A tryptophan sits on a helix of this N-acetyltransferase from Mycobacteroides abscessus, with greasy side chains nearby and a glycine-rich loop a little farther off. Our binder, a nanobody, meets this surface with all three of its CDR loops. Every structure here is modelled, and each effect on binding comes from computation, with no experiment behind it.

The target: MESLTDDHVLDGFTCGDDAMDQWLHGTARRANRSGSAAVTVCTHPVEGVVGFFALASHEVRGVDITNSDRAGLRIVPATLLARMGLSTHLRGDGLGAELLVEALRYAVVASGAVGSRLLVVDAKNEALAEWYQRMDFKRSKSDTLRLYMTMSTARGAVDTLAELAGPGA

The starting nanobody: EVQLVESGGGLVQAGGSLGLSCSASGLTLIFSLNGWYRQAPGKQREFVARISFTGRTKYADTVKGRFTISRDNAKNTVYLQMNSLKPEDTAVYYCSSETILLEHYWGQGTLVTVSS

Folding the sequences together gives this model.
């Protein structure tokens, strides 16, 4: 996993979603350079770029979430997992779960340096939103395809994986 | 390569108990939706239980109060504890995991037979 650079070759990448492919090919470098998103890529020695995710700072209006999750804030600081894609060549090998692990790990690390109470995800369709909801994300009141969980919950899961890997692993 | 391997199936008397486990390799279970399904002869595979990222569980109405799903993240293993078993629980039980790409992975299944 590494930050997106101008040296990465993106032209051959497809995740099978035209909007996602177009964003990666046409917008991702500009977003990364301008600081509107932090784009991370997964590279394979033979295949090149095989996966990516984009994290951004985000704000959630307290009225869009439950009272307990807003913690008395009118505007709740968050990290948005704006985009995620995996090469169609690698589907069926469980790498979608691993890409999510890395996205969460990056978000949790960032929340240690910059306050972020929520992890927010955008579901591209109802099927993915239902998957997130079954994974205990809560739907935003203003947009049911935008879901959230507390960063402390995400941190707990990420910390469990770090303990399994051990120091220096 | 993803592998889900069930174990713990066997023959048990009605009213008895049986514990199933599902060990995973090539897939980190906590970041997938993990579950158990079952298929009786001549029937479609049906949902039994699932456990989420946070450990929240959901059960089919036919097993609520009798079955318990759990996960040991350190062992990358999902369990199904089955109590008060009935002959109608007889089926091949499958471990499942569904990733964020909505890809389903299945184990080979383990047979549970409940005699009357």

Numbering runs sequentially along each chain, without an antibody scheme. Edits are always to the binder, and the starting design is our first lead.

## Round 1: CDR1 and CDR2

In CDR1, T28 hydrogen-bonds to target E98, and F31 lies against target V101, L104, A157 and L161. In CDR2, F53 meets target M135, M149 and A157. Are T28L, F31G and F53L likely to make the binder stickier?

Yes, likely much stickier, and this becomes the current lead. L28 rests against target E98 and V101, G31 only grazes the surface, and L53 reaches target L104. Removing two bulky rings may let the loops settle closer, though no single edit can claim the credit.

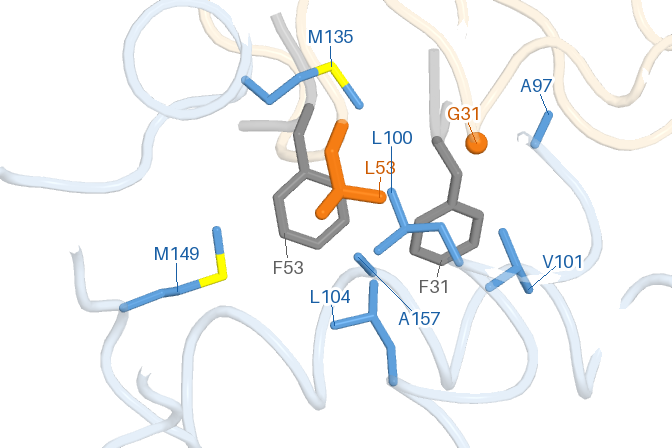
F31G and F53L near target V101, L104 and M135, with old side chains gray, new ones orange and target residues blue. Dashes in these pictures mark polar contacts in a single prediction; the description keeps to bonds found in a majority of the models.

## Round 2: Positions 31 and 100

G31 hardly touches the target, while I100 in CDR3 contacts target M84, G96, W131 and Y132. What's the likely effect of G31L and I100P?

Likely a large loss in binding. L31 meets target A97, V101 and L161, and P100 meets target G96, A97, L100 and W131. But binder L27, L28 and L53 all give up contacts, suggesting that the added leucine displaces its neighbours.

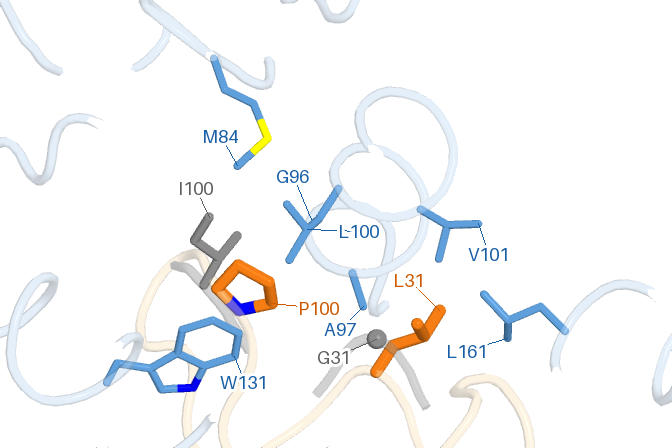
I100P and G31L near target A97, V101 and W131.

## Round 3: Two CDR3 neighbours

Beside I100, binder L101 touches target L86 and G96. Does I100P with L101F weaken or strengthen the association?

The prediction is that it strengthens it, so both edits join the lead. P100 nestles among target M84, G96, A97, L100 and W131, while F101 spreads across target M84, G85, L86, G96 and L99. Proline may stiffen the loop, and a flat ring suits backbone left exposed by glycines. Proline's presence in both rounds points suspicion for the previous loss toward G31L.

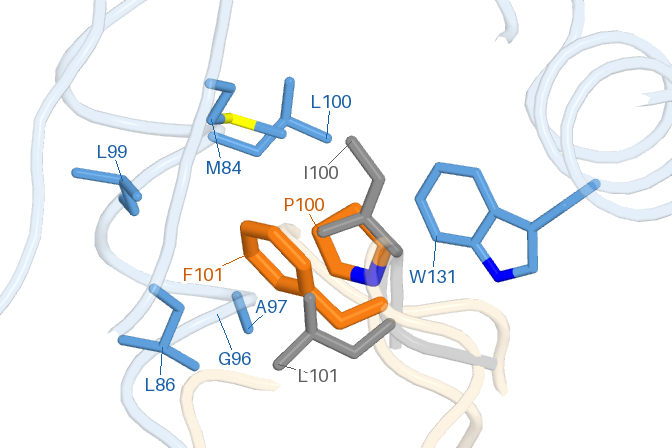
I100P and L101F near target M84, L86, G96 and W131.

## Round 4: An edit in each loop

G31 skims the surface, L53 contacts target L104, M135, M149 and A157, and P100 sits against target W131. How does a variant with G31L, L53V and P100L fare against the current lead?

It is predicted to fare far worse. No reliable binding arrangement emerges, so contacts cannot explain the loss.

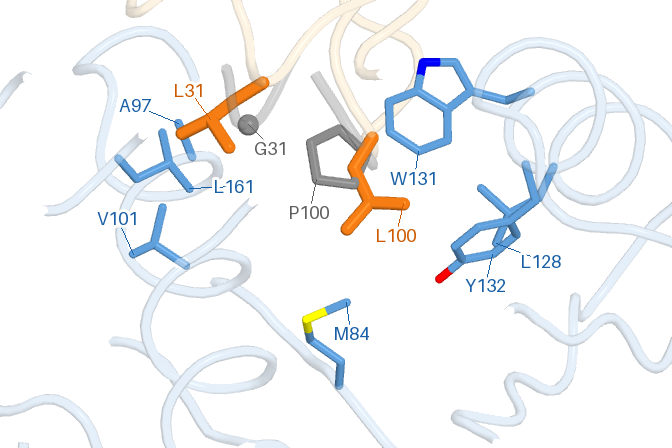
P100L and G31L near target M84, V101 and W131.

## Round 5: Positions 26 and 101

G26 in CDR1 brushes target D93 and G94, and F101 covers the patch around target L86. With G26I and F101L, does the binder become less sticky?

Yes, it is expected to be less sticky. I26 finds target L161 and L164, but binder L28 loses its contacts with target E98 and V101. L101 reaches target R91 while letting go of M84, G85 and L99. Both a shifted CDR1 and the missing ring could contribute.

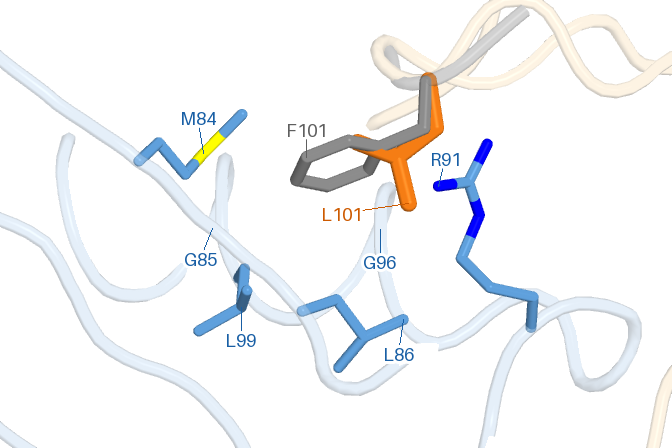
F101L near target M84, G85, L86 and L99.

## Round 6: Around the tryptophan

L33 in CDR1 touches target W131, R134 and M135, and L102 in CDR3 touches target A127, L128 and W131. G26 is peripheral, while L53 has hydrophobic surroundings. Is binding enhanced by G26S, L33Y, L53E and L102F?

No, predicted binding is greatly diminished, and the complex cannot be modelled with confidence. Burying a charge at 53 or crowding the tryptophan with rings are plausible causes.

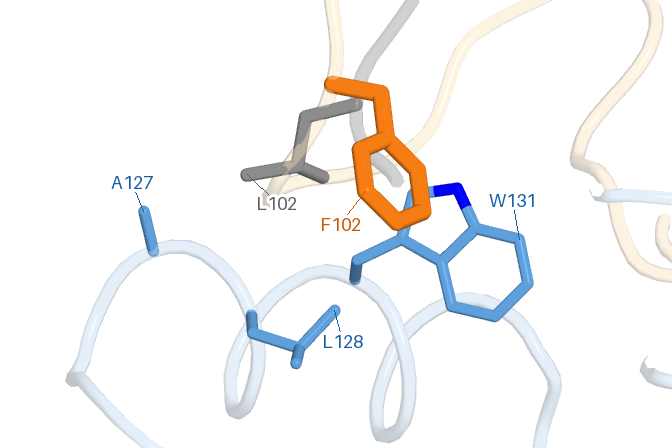
L102F near target A127, L128 and W131, with the variant laid onto the earlier design's pose.

## Round 7: The polar residues

R56 in CDR2 forms a salt bridge with target D136. In CDR3, the backbone of T99 hydrogen-bonds to target W131, E103 touches target R91, and both E103 and Y105 bond to the backbone of target G92. Are R56S, T99D, E103D and Y105N likely to make the binder stickier?

Yes, likely stickier, and all four are carried forward. S56 and binder S52 hydrogen-bond to target D136, D99 keeps the backbone bond, and N105 largely withdraws. D103 holds target G92 and adds a salt bridge to R91, which also gains a backbone bond with binder F101. The shorter acid may draw the loops together, though its share of the gain is unknown.

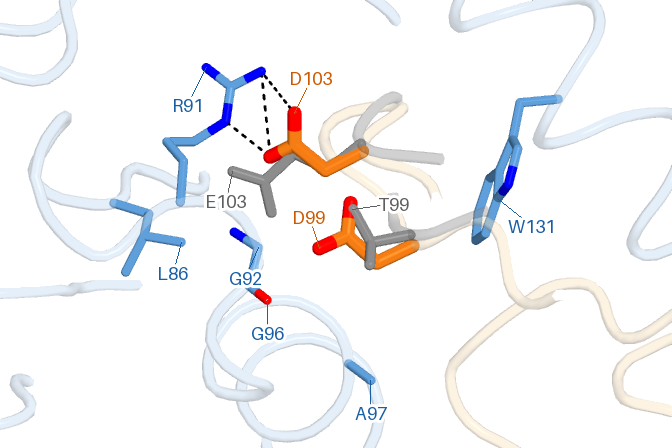
E103D and T99D near target R91, G92 and W131.

## Round 8: Earlier side chains

G31 makes little contact, F101 spans target M84 to L99 at the site's greasy patch, and D103 grips target R91 and G92. What's the likely effect of G31F, F101L and D103E?

Likely a large loss. F31 recovers its original contacts, but binder L53 loses target L104. L101 retains only target L86 and G96, and E103 keeps the salt bridge without the bond to target G92. The ring at 31 may compete with L53 while CDR3 loosens.

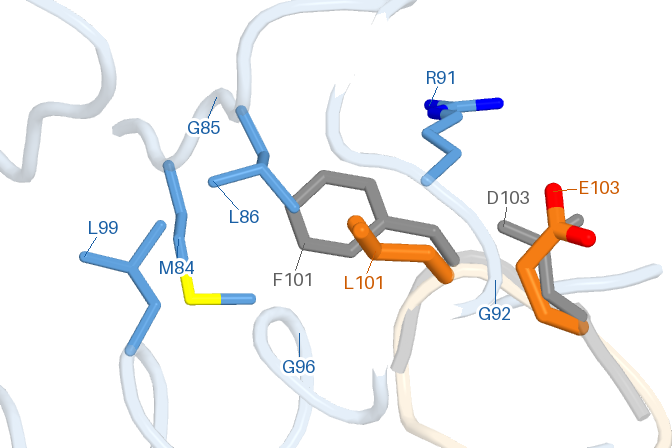
F101L and D103E near target L86, R91 and G92.

## Round 9: Charges and rings

G31 and S32 hover near target A97, L53 sits against target L104 and M135, and N105 grazes target G92. Do G31K, S32F, L53F and N105D weaken or strengthen the association?

They are predicted to weaken it sharply. K31 gains a salt bridge to target E98, F32 touches target A97, F53 keeps leucine's partners, and D105 stays marginal. Binder T54 and N73 lose target T153 and T160, respectively, hinting at crowding, but the contacts explain little of so large a drop.

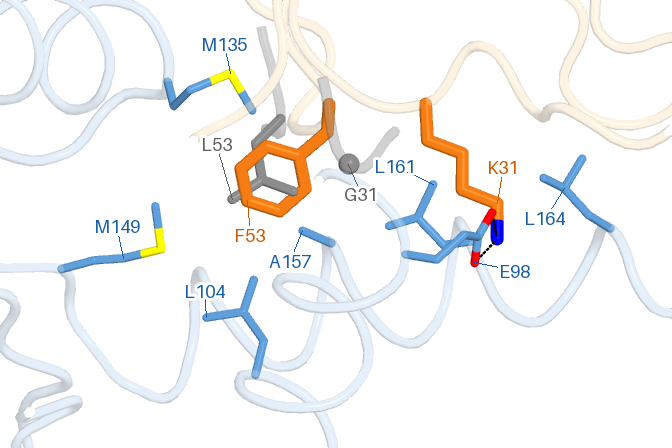
L53F and G31K near target E98, L104 and M135.

## Round 10: Longer side chains

G31 lies near target V101, L53 reaches target L104, and D103 pairs with target R91. How do G31L, L53F and D103E fare against the current lead?

Far worse, by prediction. L31 meets target V101 and L161, but F53 misses target L104. E103 loses both its salt bridge and its hydrogen bond, and binder F101's backbone bond goes too. Glutamate may be too long for this polar arrangement.

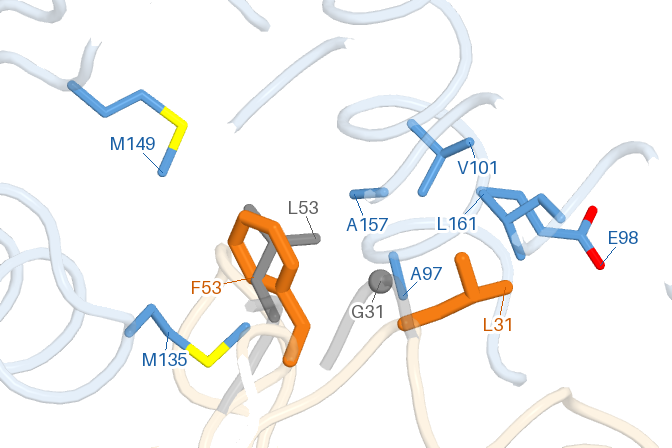
L53F and G31L near target V101, M135 and L161.

## Round 11: Positions 32 and 102

S32 lightly brushes target A97, W131 and M135, while L102 leans on target A127, L128 and W131. With S32W and L102Y, does the binder become less sticky?

Yes, likely far less sticky, with no trustworthy model of the complex. Perhaps there is too little room for these rings beside the target's tryptophan.

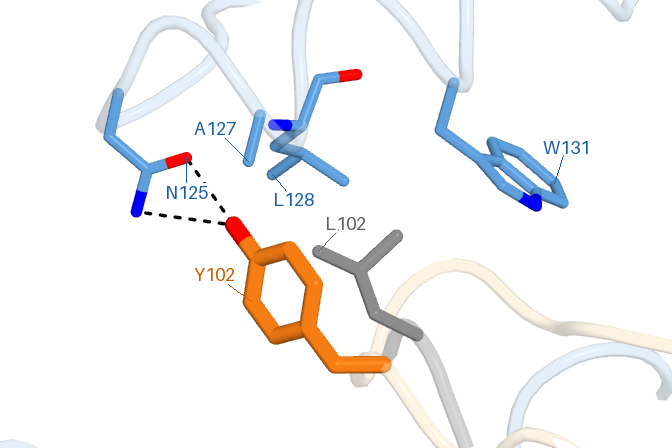
L102Y near target N125, A127, L128 and W131.

## Round 12: Either side of the proline

D99's backbone bonds to target W131, and F101 lies across target M84, G85 and L86. Is binding enhanced by D99H and F101L?

No, modelled binding falls steeply. H99 bonds to the backbone of target G96, binder P100 loses target M84, G96 and A97, and L101 touches only target L86. The loop appears to slip from its seat.

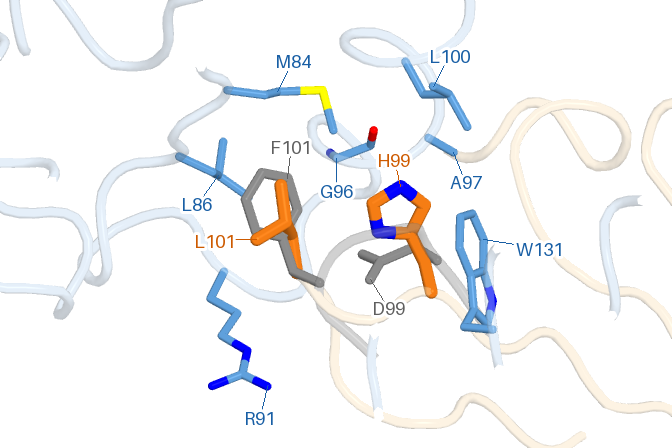
F101L and D99H near target L86, G96 and W131.

## Round 13: Smaller side chains

I30 in CDR1 touches target A157 and L161, and R50 in CDR2 touches target R134. L53 and L102 lie against target M135 and W131, respectively. Are I30V, R50K, L53P and L102G likely to make the binder stickier?

No, likely much less sticky. K50 still meets target R134, but V30 keeps only target L161, P53 only target M135, and G102 has no lasting contact. Trimming probably leaves hydrophobic surface uncovered.

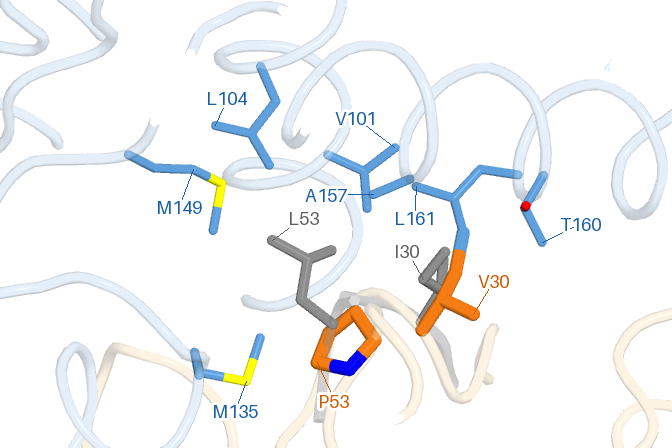
L53P and I30V near target M135, A157 and L161.

## Round 14: The edges

I30 rests by target L161, S32 and N105 make glancing contact, and binder H104 has no consistent partner. What's the likely effect of I30F, S32N, H104E and N105Y?

Likely no real change, so the lead stays. F30 adds target V101 and Y105 bonds to the backbone of target G94, while N32 and E104 contribute little. Binder L53 loses target M149 and A157, so gains and losses may cancel.

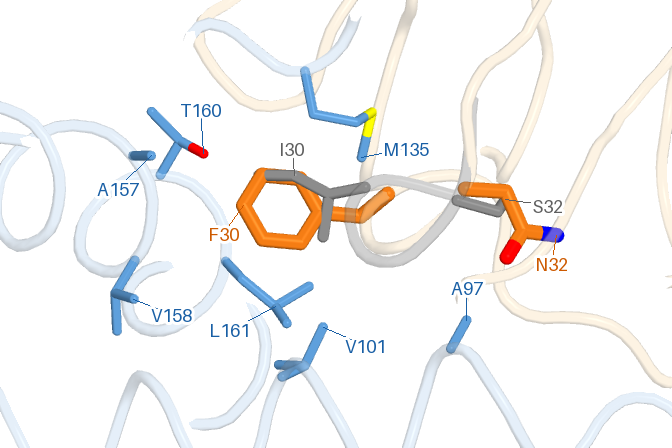
I30F and S32N near target A97, V101 and L161.

## Round 15: The hydrophobic face

L28 touches target V101 and L164, I30 and L53 share target A157, and G31 skims target A97. Do L28I, I30F, G31A and L53F weaken or strengthen the association?

They are expected to weaken it. F30 adds target V101, A31 meets target A97 and L100, and F53 trades target L104 for F137. I28 almost loses touch altogether, suggesting that leucine's shape matters as well as its greasiness.

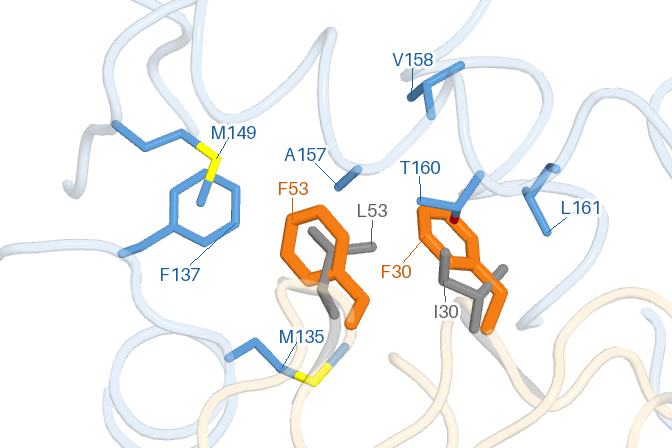
L53F and I30F near target M135, F137 and A157.

## Round 16: CDR2 and CDR3

L53 contacts target M135, T54 hydrogen-bonds to target D136, and D99 and P100 adjoin target W131. How do L53V, T54R, D99Y and P100L fare against the current lead?

They are predicted to fare far worse, and the binder's placement is uncertain. Round 4 also combined L53V with P100L, which casts suspicion on that pair without separating them.

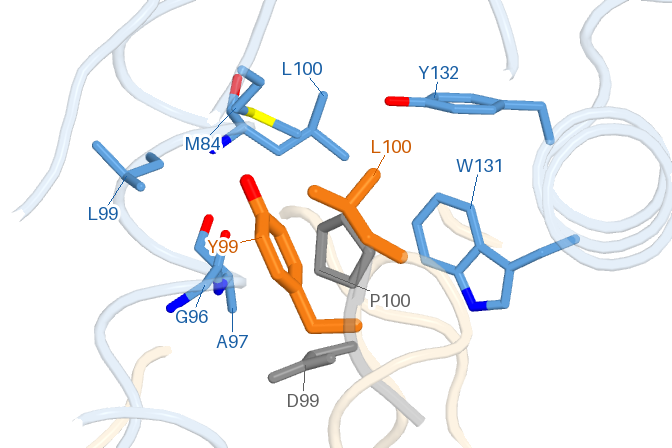
P100L and D99Y near target G96, A97 and W131, with the variant laid onto the earlier design's pose.

## Round 17: Three leucines

I30 contacts target A157 and L161, G31 sits near target V101, and F101 covers target M84, G85 and L86. With I30L, G31L and F101L, does the binder become less sticky?

Yes, likely much less. L30 trades target A157 for T160, and L101 gives up target M84, G85 and L99. L31 takes target L104 while binder L53 loses both it and M135, again suggesting competition for space.

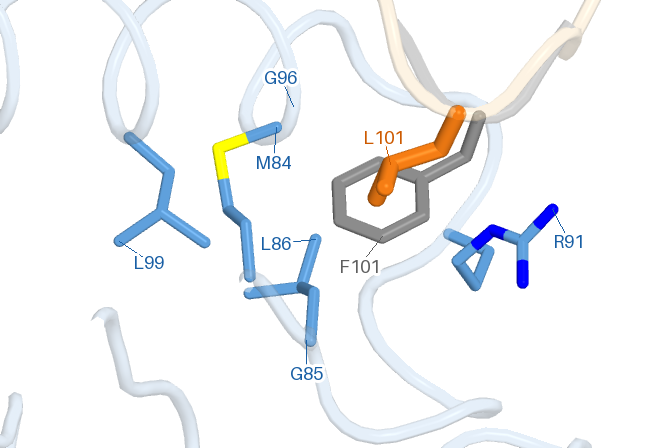
F101L near target M84, G85, L86 and L99.

## Round 18: Positions 30, 52 and 101

I30 touches target A157, S52 hydrogen-bonds to target D136, and F101 reaches target G85 and L99. Is binding enhanced by I30L, S52K and F101Y?

No, predicted binding is much diminished. L30 swaps target A157 for V101, and K52 forms a salt bridge with target D136. Y101 bonds to the backbone of target M84 but loses G85 and L99. The new polar bonds may not repay the cost of burying a hydroxyl and fitting a long lysine.

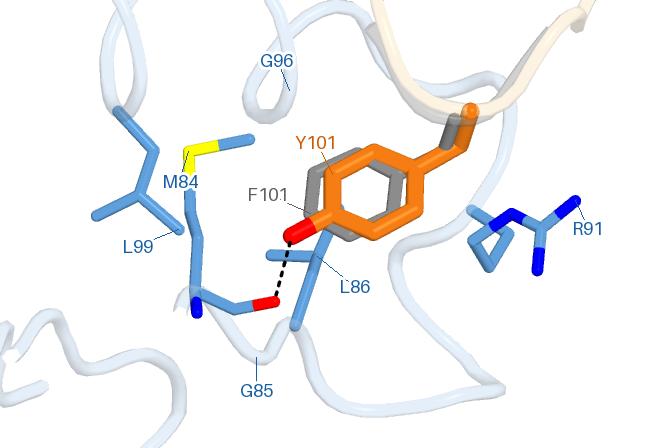
F101Y near target M84, G85, L86 and L99.

## What this target wants

The best design is the lead from round 7, carrying T28L, F31G, F53L, R56S, T99D, I100P, L101F, E103D and Y105N. Its interface is confidently modelled, and its predicted binding is far better than the start's.

Its sequence: EVQLVESGGGLVQAGGSLGLSCSASGLLLIGSLNGWYRQAPGKQREFVARISLTGSTKYADTVKGRFTISRDNAKNTVYLQMNSLKPEDTAVYYCSSEDPFLDHNWGQGTLVTVSS

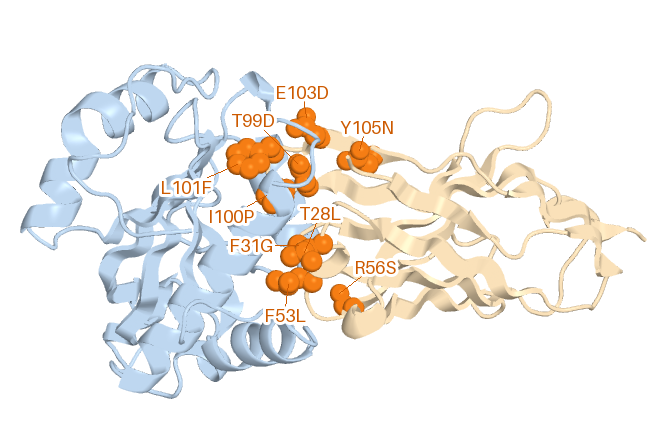
The final complex, with the target pale blue, the binder pale orange and side chains that differ from the start as orange spheres.

Since edits always came in groups, these preferences are inferences. In CDR3, the predictions favor proline at 100 beside target W131, phenylalanine at 101 across target M84, G85 and L86, and leucine at 102 against target A127 and L128. A short acid at 103 suits target R91 and G92, while binder E98 and D99 hold W131 through their backbones.

Elsewhere, they favor leucines at 28 and 53, a hydrophobic residue at 30, and glycine at 31, apparently leaving its neighbours room to fit. Small hydroxyl side chains at 52, 54 and 56 suit target D136. Positions 104 and 105 look more forgiving.

The predictions argue against side chains at 31, rings at 32 or 102, and replacing F101 or L53. Extra contacts, even salt bridges, seem to offer little when they cost the neighbouring residues their fit.